Nanobody mutations against Deinococcus 7,8-dihydroneopterin aldolase

The target is 7,8-dihydroneopterin aldolase from Deinococcus: MNSRVVLQGLEFFARHGVFAAETELGARFVVDAELHYPFADLNDDLSGAVNYAEAYALIAQLVTQERFDLIETLAARIARGLLAAHLPLQRVTVRVHKPAAPVAGIFRDIYAELTLDRETQSA

The starting nanobody, numbered sequentially along its chain: EVQLQASGGGLVQPGGSLRLSCAASGITISDHYMSWYRQAPGKQREVVATILSSGGTLYQDSVEGRFTISRDMAKNTVYLQMNSLKPEDTAVYFCNAKPIYRPGENYWGQGTQVTVSS

Modelled complex:
């Protein structure tokens, strides 16, 4: 399946991380989400599509109102939440960026990426 | 004047069930991102369950499989069915509404106490 809507570059302030300074001071996080679902037979009707305003609101809730030590865990949480809440969605790719990650080095970005498929044949 | 009237709390034994109700006036719940939050003594308020205007739902990991959020559009009311209650579920529960398409509005109801003890 090749059809998707992408929410790109969603910026949040949050306190994810293993270090106490990260929990106290917080940092900027950036989220990308690729929402994969069929575009065929939508009939220009929102009922068959993923509402990207709601997807944004759900991502914002997860990023700002939950806290995790690892961006891998946050990425997984977002991916599962998007699939659980949006029935037309068949696959989601989530990237959680932490540009200010506390790593001694010069870099533009560090991010975790997860692709999760909706299970077929399960009840 | 938006009002969210939460009710249905009480004292229940572990393993028991309660159903919370949130009757809304001044808004149409189908236009809002409706959530239940809870706050235990000494803890920060946390989101427990959310229902989207599309009907999709999201749950905190610790309650998934035990709690069910639902709504009745005709009564403009949101519910939280809480089954298999544990002492850790003891908290004041709050109903919350946020408009999906209009930033800046965030409505809270008065809390209802849920106590789970033997």
């Amino acid at each position: 399946m090749n059809s998707r809507v992408v929410l790109q570059g969603l910026e949040f302030f949050a306190r994810h991380g293993v270090f106490a300074a990260e929990t106290e001071l917080g940092a900027r996080f950036v989220v990308d989400a690729e929402l994969h679902y069929p575009f065929a037979d939508l009939n220009d009707d929102l009922s068959g599509a993923v509402n990207y305003a709601e997807a944004y609101a759900l991502i914002a809730q997860l990023v700002t109102q939950e806290r995790f030590d690892l961006i891998e865990t946050l990425a997984a949480r977002i991916a599962r939440g998007l699939l659980a809440a949006h029935l037309p969605l068949q696959r989601v790719t989530v990237r959680v960026h932490k540009p200010a990650a506390p790593v001694a080095g010069i870099f533009r970005d560090i991010y975790a990426e997860l692709t999760l498929d909706r299970e077929t044949q399960s009840a | 004047e938006v009002q969210l009237q939460a009710s249905g709390g009480g004292l229940v034994q572990p393993g028991g069930s309660l159903r919370l109700s949130c009757a809304a006036s001044g808004i149409t719940i189908s236009d809002h991102y409706m959530s239940w939050y809870r706050q235990a003594p000494g803890k920060q308020r946390e989101v427990v369950a959310t229902i989207l205007s599309s009907g999709g739902t999201l749950y905190q990991d610790s309650v998934e499989g035990r709690f069910t959020i639902s709504r009745d559009m005709a009564k403009n009311t949101v519910y939280l069915q809480m089954n298999s209650l544990k002492p850790e579920d003891t908290a004041v529960y709050f109903c919350n509404a946020k408009p999906i398409y209009r930033p800046g509005e965030n409505y809270w109801g008065q809390g209802t106490q849920v106590t789970v003890s033997s």

All structures and outcomes here are predictions, with no measured affinities behind them.

Step 1. Alanine in place of Leu52 and aspartate in place of Leu58, both in the binder's CDR2, give a large predicted loss. Leu52 rests against target Glu54 and Ala85, and the binder's Leu58 against target Leu58, Leu62 and Gly81. The variant has no reliable pose. Shrinking one leucine and charging the other probably undermines this nonpolar contact, and the starting design remains the template.

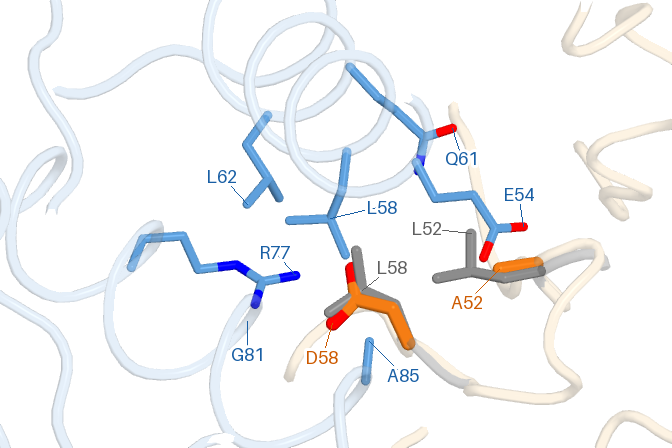
Alanine at 52 and aspartate at 58, overlaid on the earlier pose near target Glu54, Leu58 and Ala85, with old side chains gray, new ones orange and target residues blue. Each close-up shows one of several predicted models, with close polar atoms joined by dashes; some don't hold up in repeat predictions, and the text doesn't count them.

Step 2. With phenylalanine in place of Tyr101 in CDR3, predicted affinity decreases. The tyrosine hydrogen-bonds to target Asn51 and lies against Ala53, whereas the variant cannot be placed confidently. Only a hydroxyl is removed, which suggests that this group matters. Tyr101 stays.

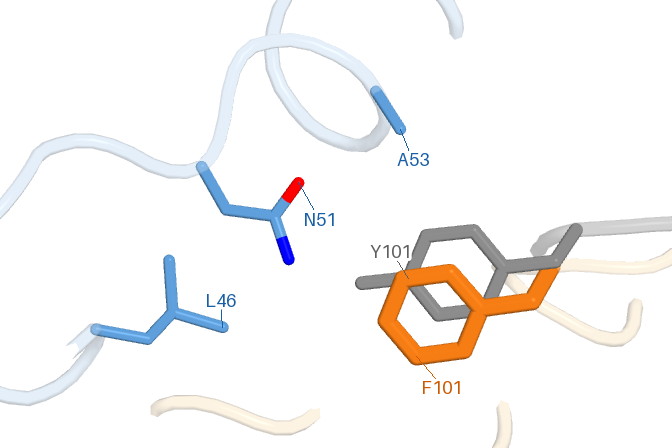
Phenylalanine in place of Tyr101, near target Asn51 and Ala53.

Step 3. Isoleucine in place of Thr57 in CDR2, with glutamate in place of Ile100 in CDR3, is superior by the score. Position 57 only grazes target Ala84 and Ala85 either way. Glu100 trades packing on target Glu54 for a hydrogen bond to Asn51, which Tyr101 gives up. The binder's Tyr33 exchanges target Gln61 for Glu54, and Ser54 gains a backbone hydrogen bond to Glu54. The new bonds may offset having two glutamates close together. This becomes the template.

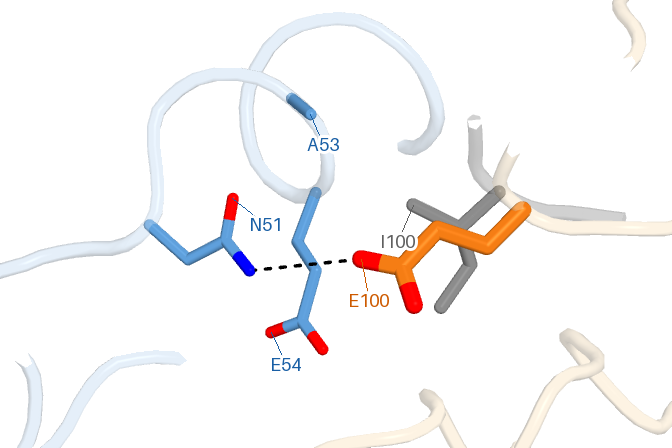
Glutamate in place of Ile100, near target Asn51, Ala53 and Glu54.

Step 4. Leucine in place of Tyr33 in CDR1, with aspartate in place of Leu58, is computed to be strongly unfavorable. In the template, Tyr33 covers target Glu54 and Ala57, and Leu58 fills its nonpolar site. No dependable pose emerges, so both mutations are dropped. Aspartate is the likelier cause, since burying a charge is costly.

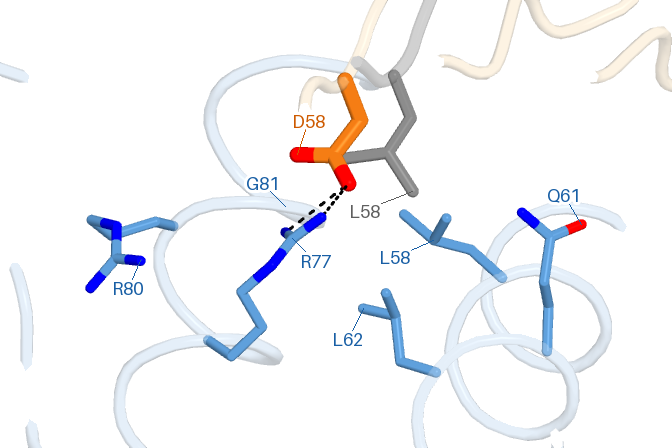
Aspartate in place of the binder's Leu58, near target Leu58, Leu62 and Gly81.

Step 5. Isoleucine in place of Thr50 in CDR2 is far inferior by the score. Threonine hydrogen-bonds to target Gln61, which an isoleucine side chain cannot do, and the pose becomes uncertain. This template may depend on that bond, and it keeps Thr50.

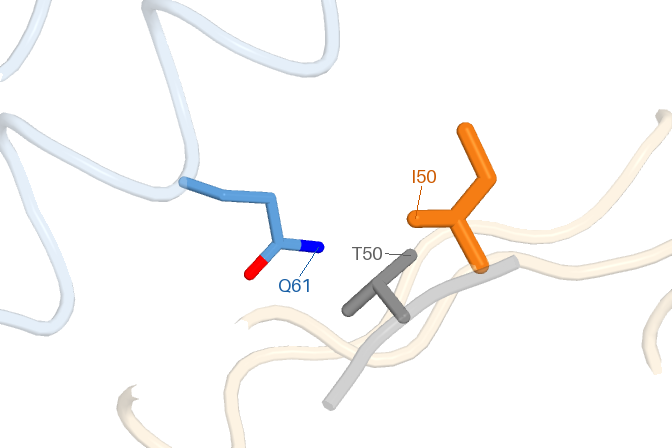
Isoleucine in place of Thr50, near target Gln61.

Step 6. With leucine in place of Lys98 and isoleucine in place of Glu100, both in CDR3, predicted affinity decreases sharply. Lys98 has no stable target contact, while Glu100 bonds to target Asn51. Losing that bond could contribute, but without a trustworthy pose the cause is unclear. Neither mutation is kept.

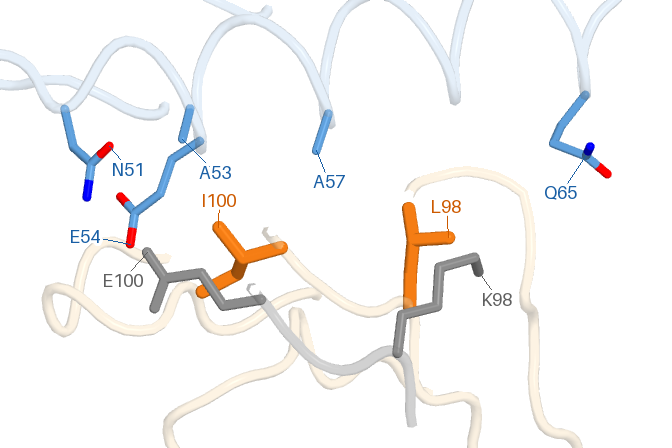
Leucine at 98 and isoleucine at 100, near target Asn51, Glu54 and Ala57.

Step 7. Aspartate in place of Leu58 and leucine in place of Lys98 produce a large predicted loss. The template's packing on target Leu58, Leu62 and Gly81 gives way to an unresolved pose, and the pair is discarded. Asp58 has now fared badly with three different partners, suggesting that this site does not suit a carboxylate.

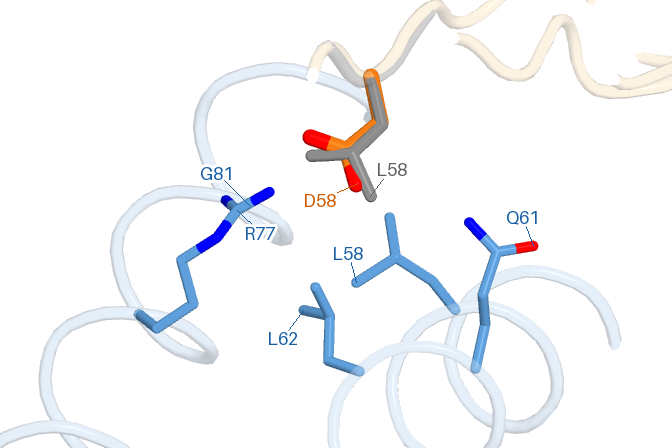
Aspartate in place of the binder's Leu58, overlaid on the earlier pose near target Leu58, Leu62 and Gly81.

Step 8. Glutamate in place of Ile57 and threonine in place of Tyr59, both in CDR2, are computed to be unfavorable. Position 57 still skims target Ala84 and Ala85, and position 59 keeps its backbone hydrogen bond to Arg77. The contacts do not explain the result. The template stands.

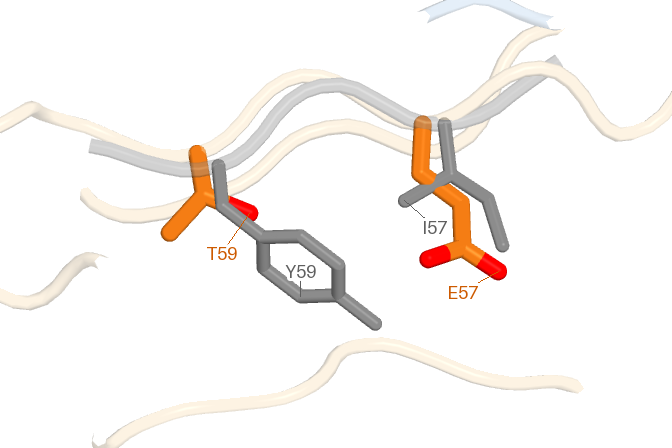
Glutamate at 57 and threonine at 59, with no target residue near enough to draw.

Step 9. Leucine in place of Tyr33 and isoleucine in place of Glu100 yield a predicted gain. Leu33 keeps contact with target Ala57 but leaves Glu54, while Ile100 gives up the Asn51 bond and settles against Ala53 and Glu54. The binder's Tyr101 regains Asn51 and Ala53, and Ser35 bonds to target Gln61. Relief of charge repulsion may help, although each mutation earlier lost with another partner. Both enter the template.

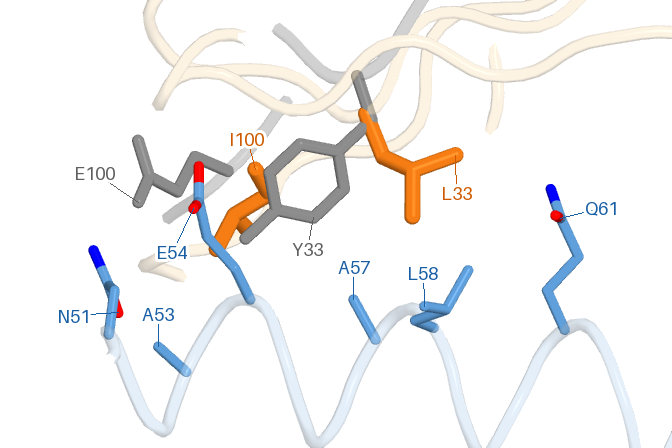
Leucine at 33 and isoleucine at 100, near target Ala53, Glu54 and Ala57.

Step 10. Histidine in place of Leu58, with leucine in place of Lys98, is inferior by the score. The binder's Leu58 now reaches target Leu58, Leu62, Arg77 and Gly81, but the more polar histidine retains only Gly81. Position 98 merely brushes the target, at Ala60 before and Ala57 after. The lost packing plausibly outweighs new hydrogen bonds from framework Tyr37 and Val47, and the pair is set aside.

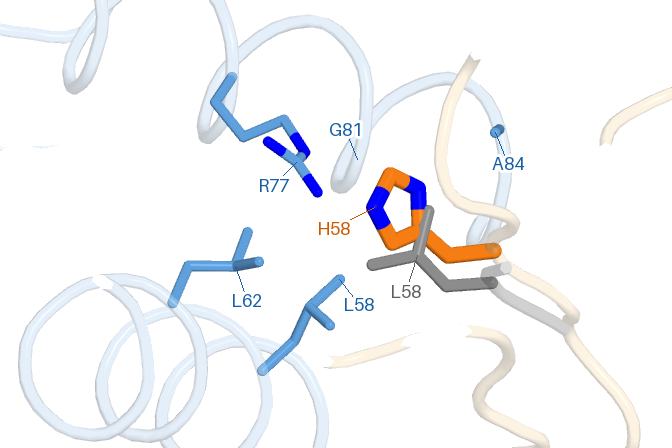
Histidine in place of the binder's Leu58, near target Leu62, Arg77 and Gly81.

Step 11. With glutamine in place of Thr50 and tyrosine in place of Ser54, both in CDR2, predicted affinity decreases steeply. Thr50 bonds to target Gln61, and Ser54 holds Glu54 through both backbone and side chain. The larger replacements may not fit these close contacts, though no firm pose is available to show it. The template is unchanged.

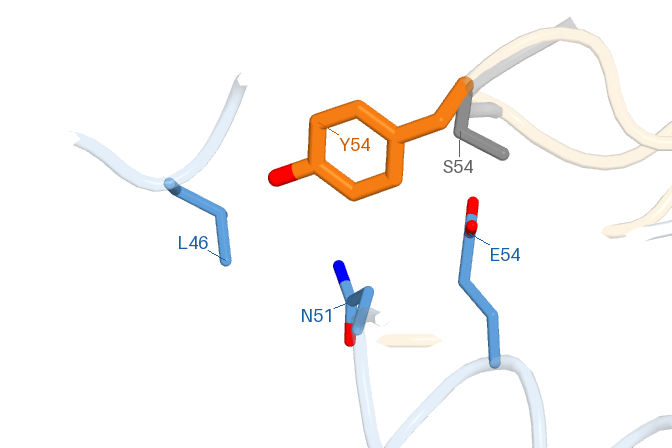
Tyrosine in place of Ser54, overlaid on the earlier pose near target Asn51 and Glu54.

Step 12. Leucine in place of Thr50 and tyrosine in place of Gly56 in CDR2 bring a large predicted loss. Leu50 packs against target Gln61 instead of bonding to it. Where glycine hardly meets target Ala85, Tyr56 spreads over Leu58, Gly81, Ala84 and Ala85. However, the binder shifts, breaking its bonds from Ser35 to Gln61 and from Ser54 to Glu54. The new contacts apparently cannot compensate, and neither mutation is retained.

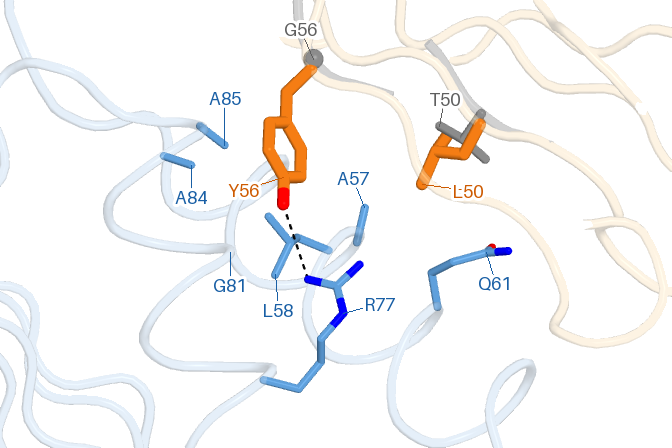
Tyrosine at 56 and leucine at 50, with the old binder overlaid on the new pose near target Leu58, Gln61 and Ala85.

Step 13. Isoleucine in place of Thr50, with leucine in place of Lys98, is computed to be favorable. Ile50 forgoes the bond to target Gln61 and contacts target Leu58, which the binder's Leu58 releases. Leu98 lies on target Ala57, Leu33 extends to target Leu58 and Gln61, and Tyr37 bonds to Gln61, while Val47 loses packing. Ile50 alone lost heavily in step 5, so its value seems to depend on its neighbors, perhaps Leu33 and Leu98. This is the new template.

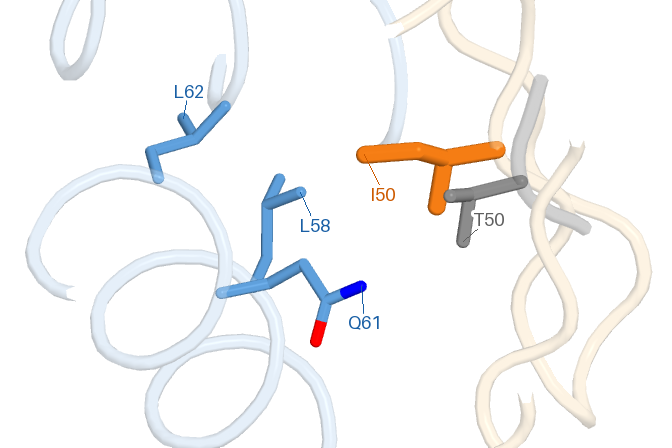
Isoleucine in place of Thr50, near target Leu58, Gln61 and Leu62.

Step 14. Threonine in place of both Gly56 and Ile57 is far inferior by the score. Thr56 presses on target Ala85, while Thr57 loses its faint contact. Although the binder's Leu58 regains target Leu58, Ile50 leaves it, Leu52 leaves His86, and Ser54 loses its backbone bond to Glu54. A branched residue replacing glycine may distort the loop. Gly56 and Ile57 stay.

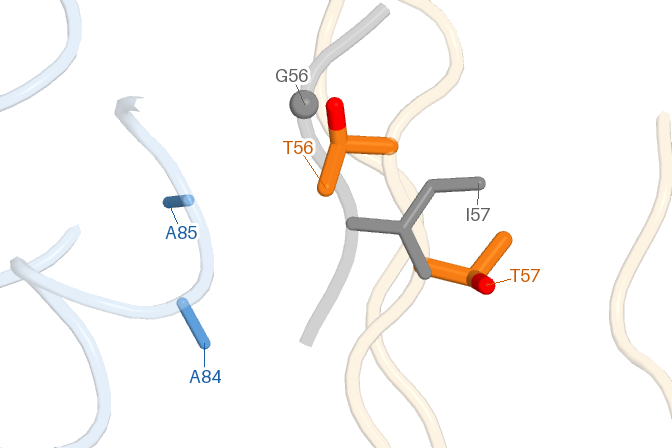
Threonine at 56 and 57, near target Ala84 and Ala85.

Step 15. With asparagine in place of Leu52 and glycine in place of Ile100, the predicted loss is large. Leu52 contacts target Glu54, Ala85 and His86, and Ile100 contacts Ala53 and Glu54. Removing both nonpolar side chains around Glu54 probably explains why no convincing pose is found. The template keeps both.

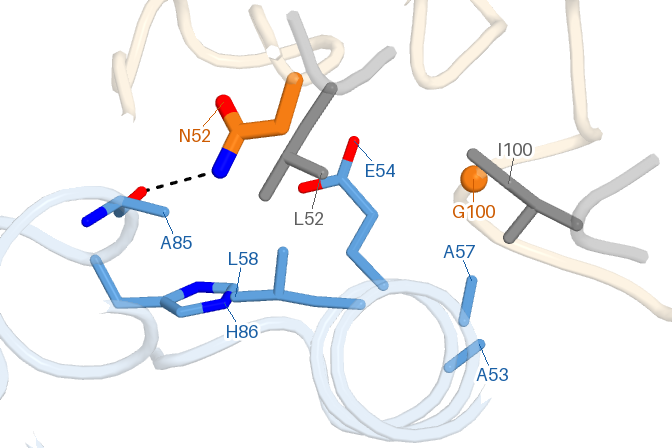
Asparagine at 52 and glycine at 100, near target Ala53, Glu54, Ala85 and His86.

Step 16. Glycine in place of Ile50 and phenylalanine in place of Ile57 are computed to be highly unfavorable. Gly50 has no side chain to reach target Leu58, and Phe57 remains peripheral. The binder's Asn96 and Asn106 lose their bonds to target Gln61, despite a new salt bridge from Asp61 to target Arg80. A cavity at position 50 is a plausible cause, and the pair is dropped.

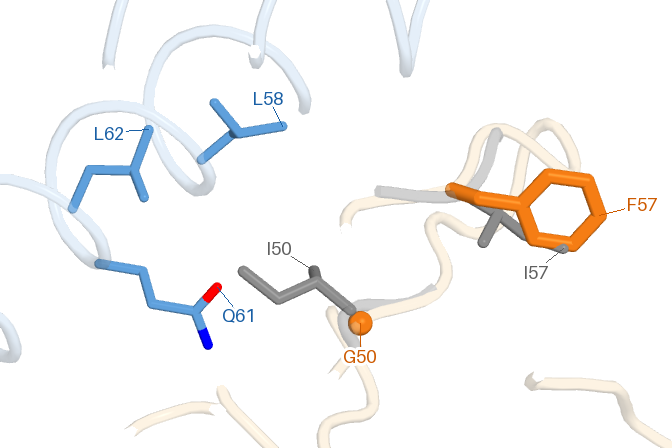
Glycine at 50 and phenylalanine at 57, with target Leu58, Gln61 and Leu62.

Step 17. With methionine in place of Leu58, predicted affinity increases. In this template the leucine packs only against target Gly81, whereas methionine also reaches Leu62 and Arg77. The binder's Val47 adds a backbone hydrogen bond to target Glu66. The longer, flexible nonpolar chain seems to fill the site better, and Met58 joins the template.

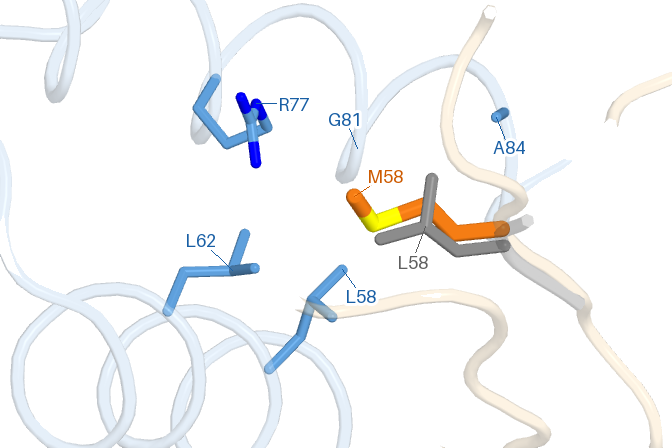
Methionine in place of the binder's Leu58, near target Leu62, Arg77 and Gly81.

Step 18. Tyrosine in place of Leu33 and serine in place of Gly56 give a large predicted loss. Leu33 sits against target Ala57, Leu58 and Gln61, and Gly56 lies at the edge of Ala85. The variant has no reliable pose. Tyrosine served in earlier templates but may now be crowded, or the loop may need glycine. Neither mutation is kept.

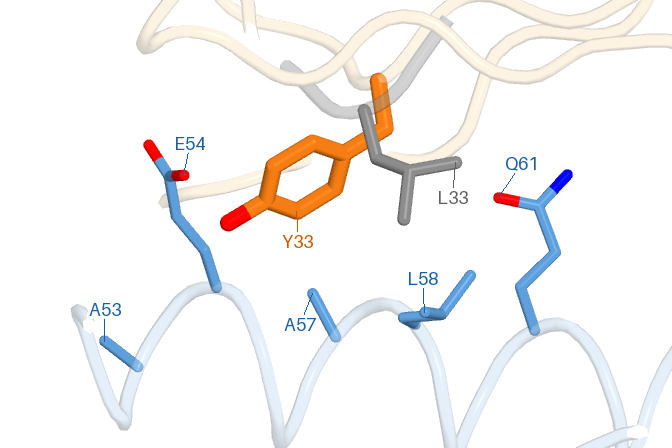
Tyrosine in place of Leu33, near target Ala57, Leu58 and Gln61.

The best design is the template from step 17, far superior to the start by the score and with a confidently modelled interface. It differs from the start at Leu33, Ile50, Ile57, Met58 and Leu98: EVQLQASGGGLVQPGGSLRLSCAASGITISDHLMSWYRQAPGKQREVVAIILSSGGIMYQDSVEGRFTISRDMAKNTVYLQMNSLKPEDTAVYFCNALPIYRPGENYWGQGTQVTVSS

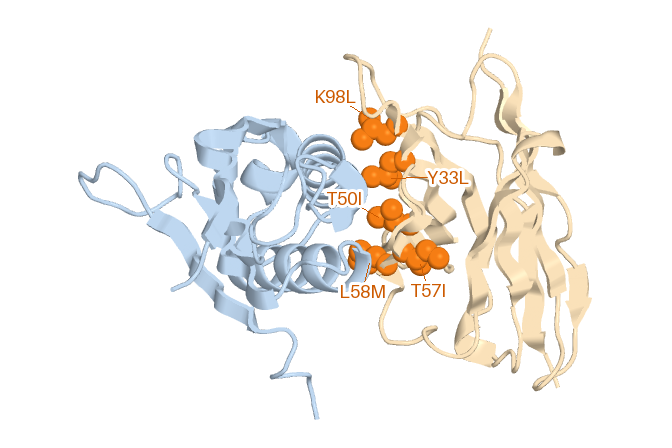
The final complex, with the target pale blue, the binder pale orange and side chains that differ from the start as orange spheres.

Against this largely helical site, the predictions favor aliphatic packing supported by hydrogen bonds. The binder's Leu33, Ile50 and Leu98 together cover target Ala57 and Leu58, while Leu52 and Ile100 flank Glu54. Position 58 favors a long nonpolar side chain, with methionine reaching target Leu62, Arg77 and Gly81.

The target's polar groups are best given partners. Binder Ser53 and Ser54 bond to Glu54, and Tyr101 to Asn51. Ser35, Tyr37, Asn96 and Asn106 meet Gln61, Asn106 and Trp108 meet Gln65, and the Val47 backbone meets Glu66.

The predictions disfavor removing the hydroxyl of Tyr101. They also disfavor aspartate or histidine at 58, small or polar residues at 52, glycine at 50 and any tested replacement of Gly56, although these appear only in paired mutations. Nonpolar substitutions at 33, 50 and 98 are best judged in combination, because each loses in one setting and is part of a predicted gain in another.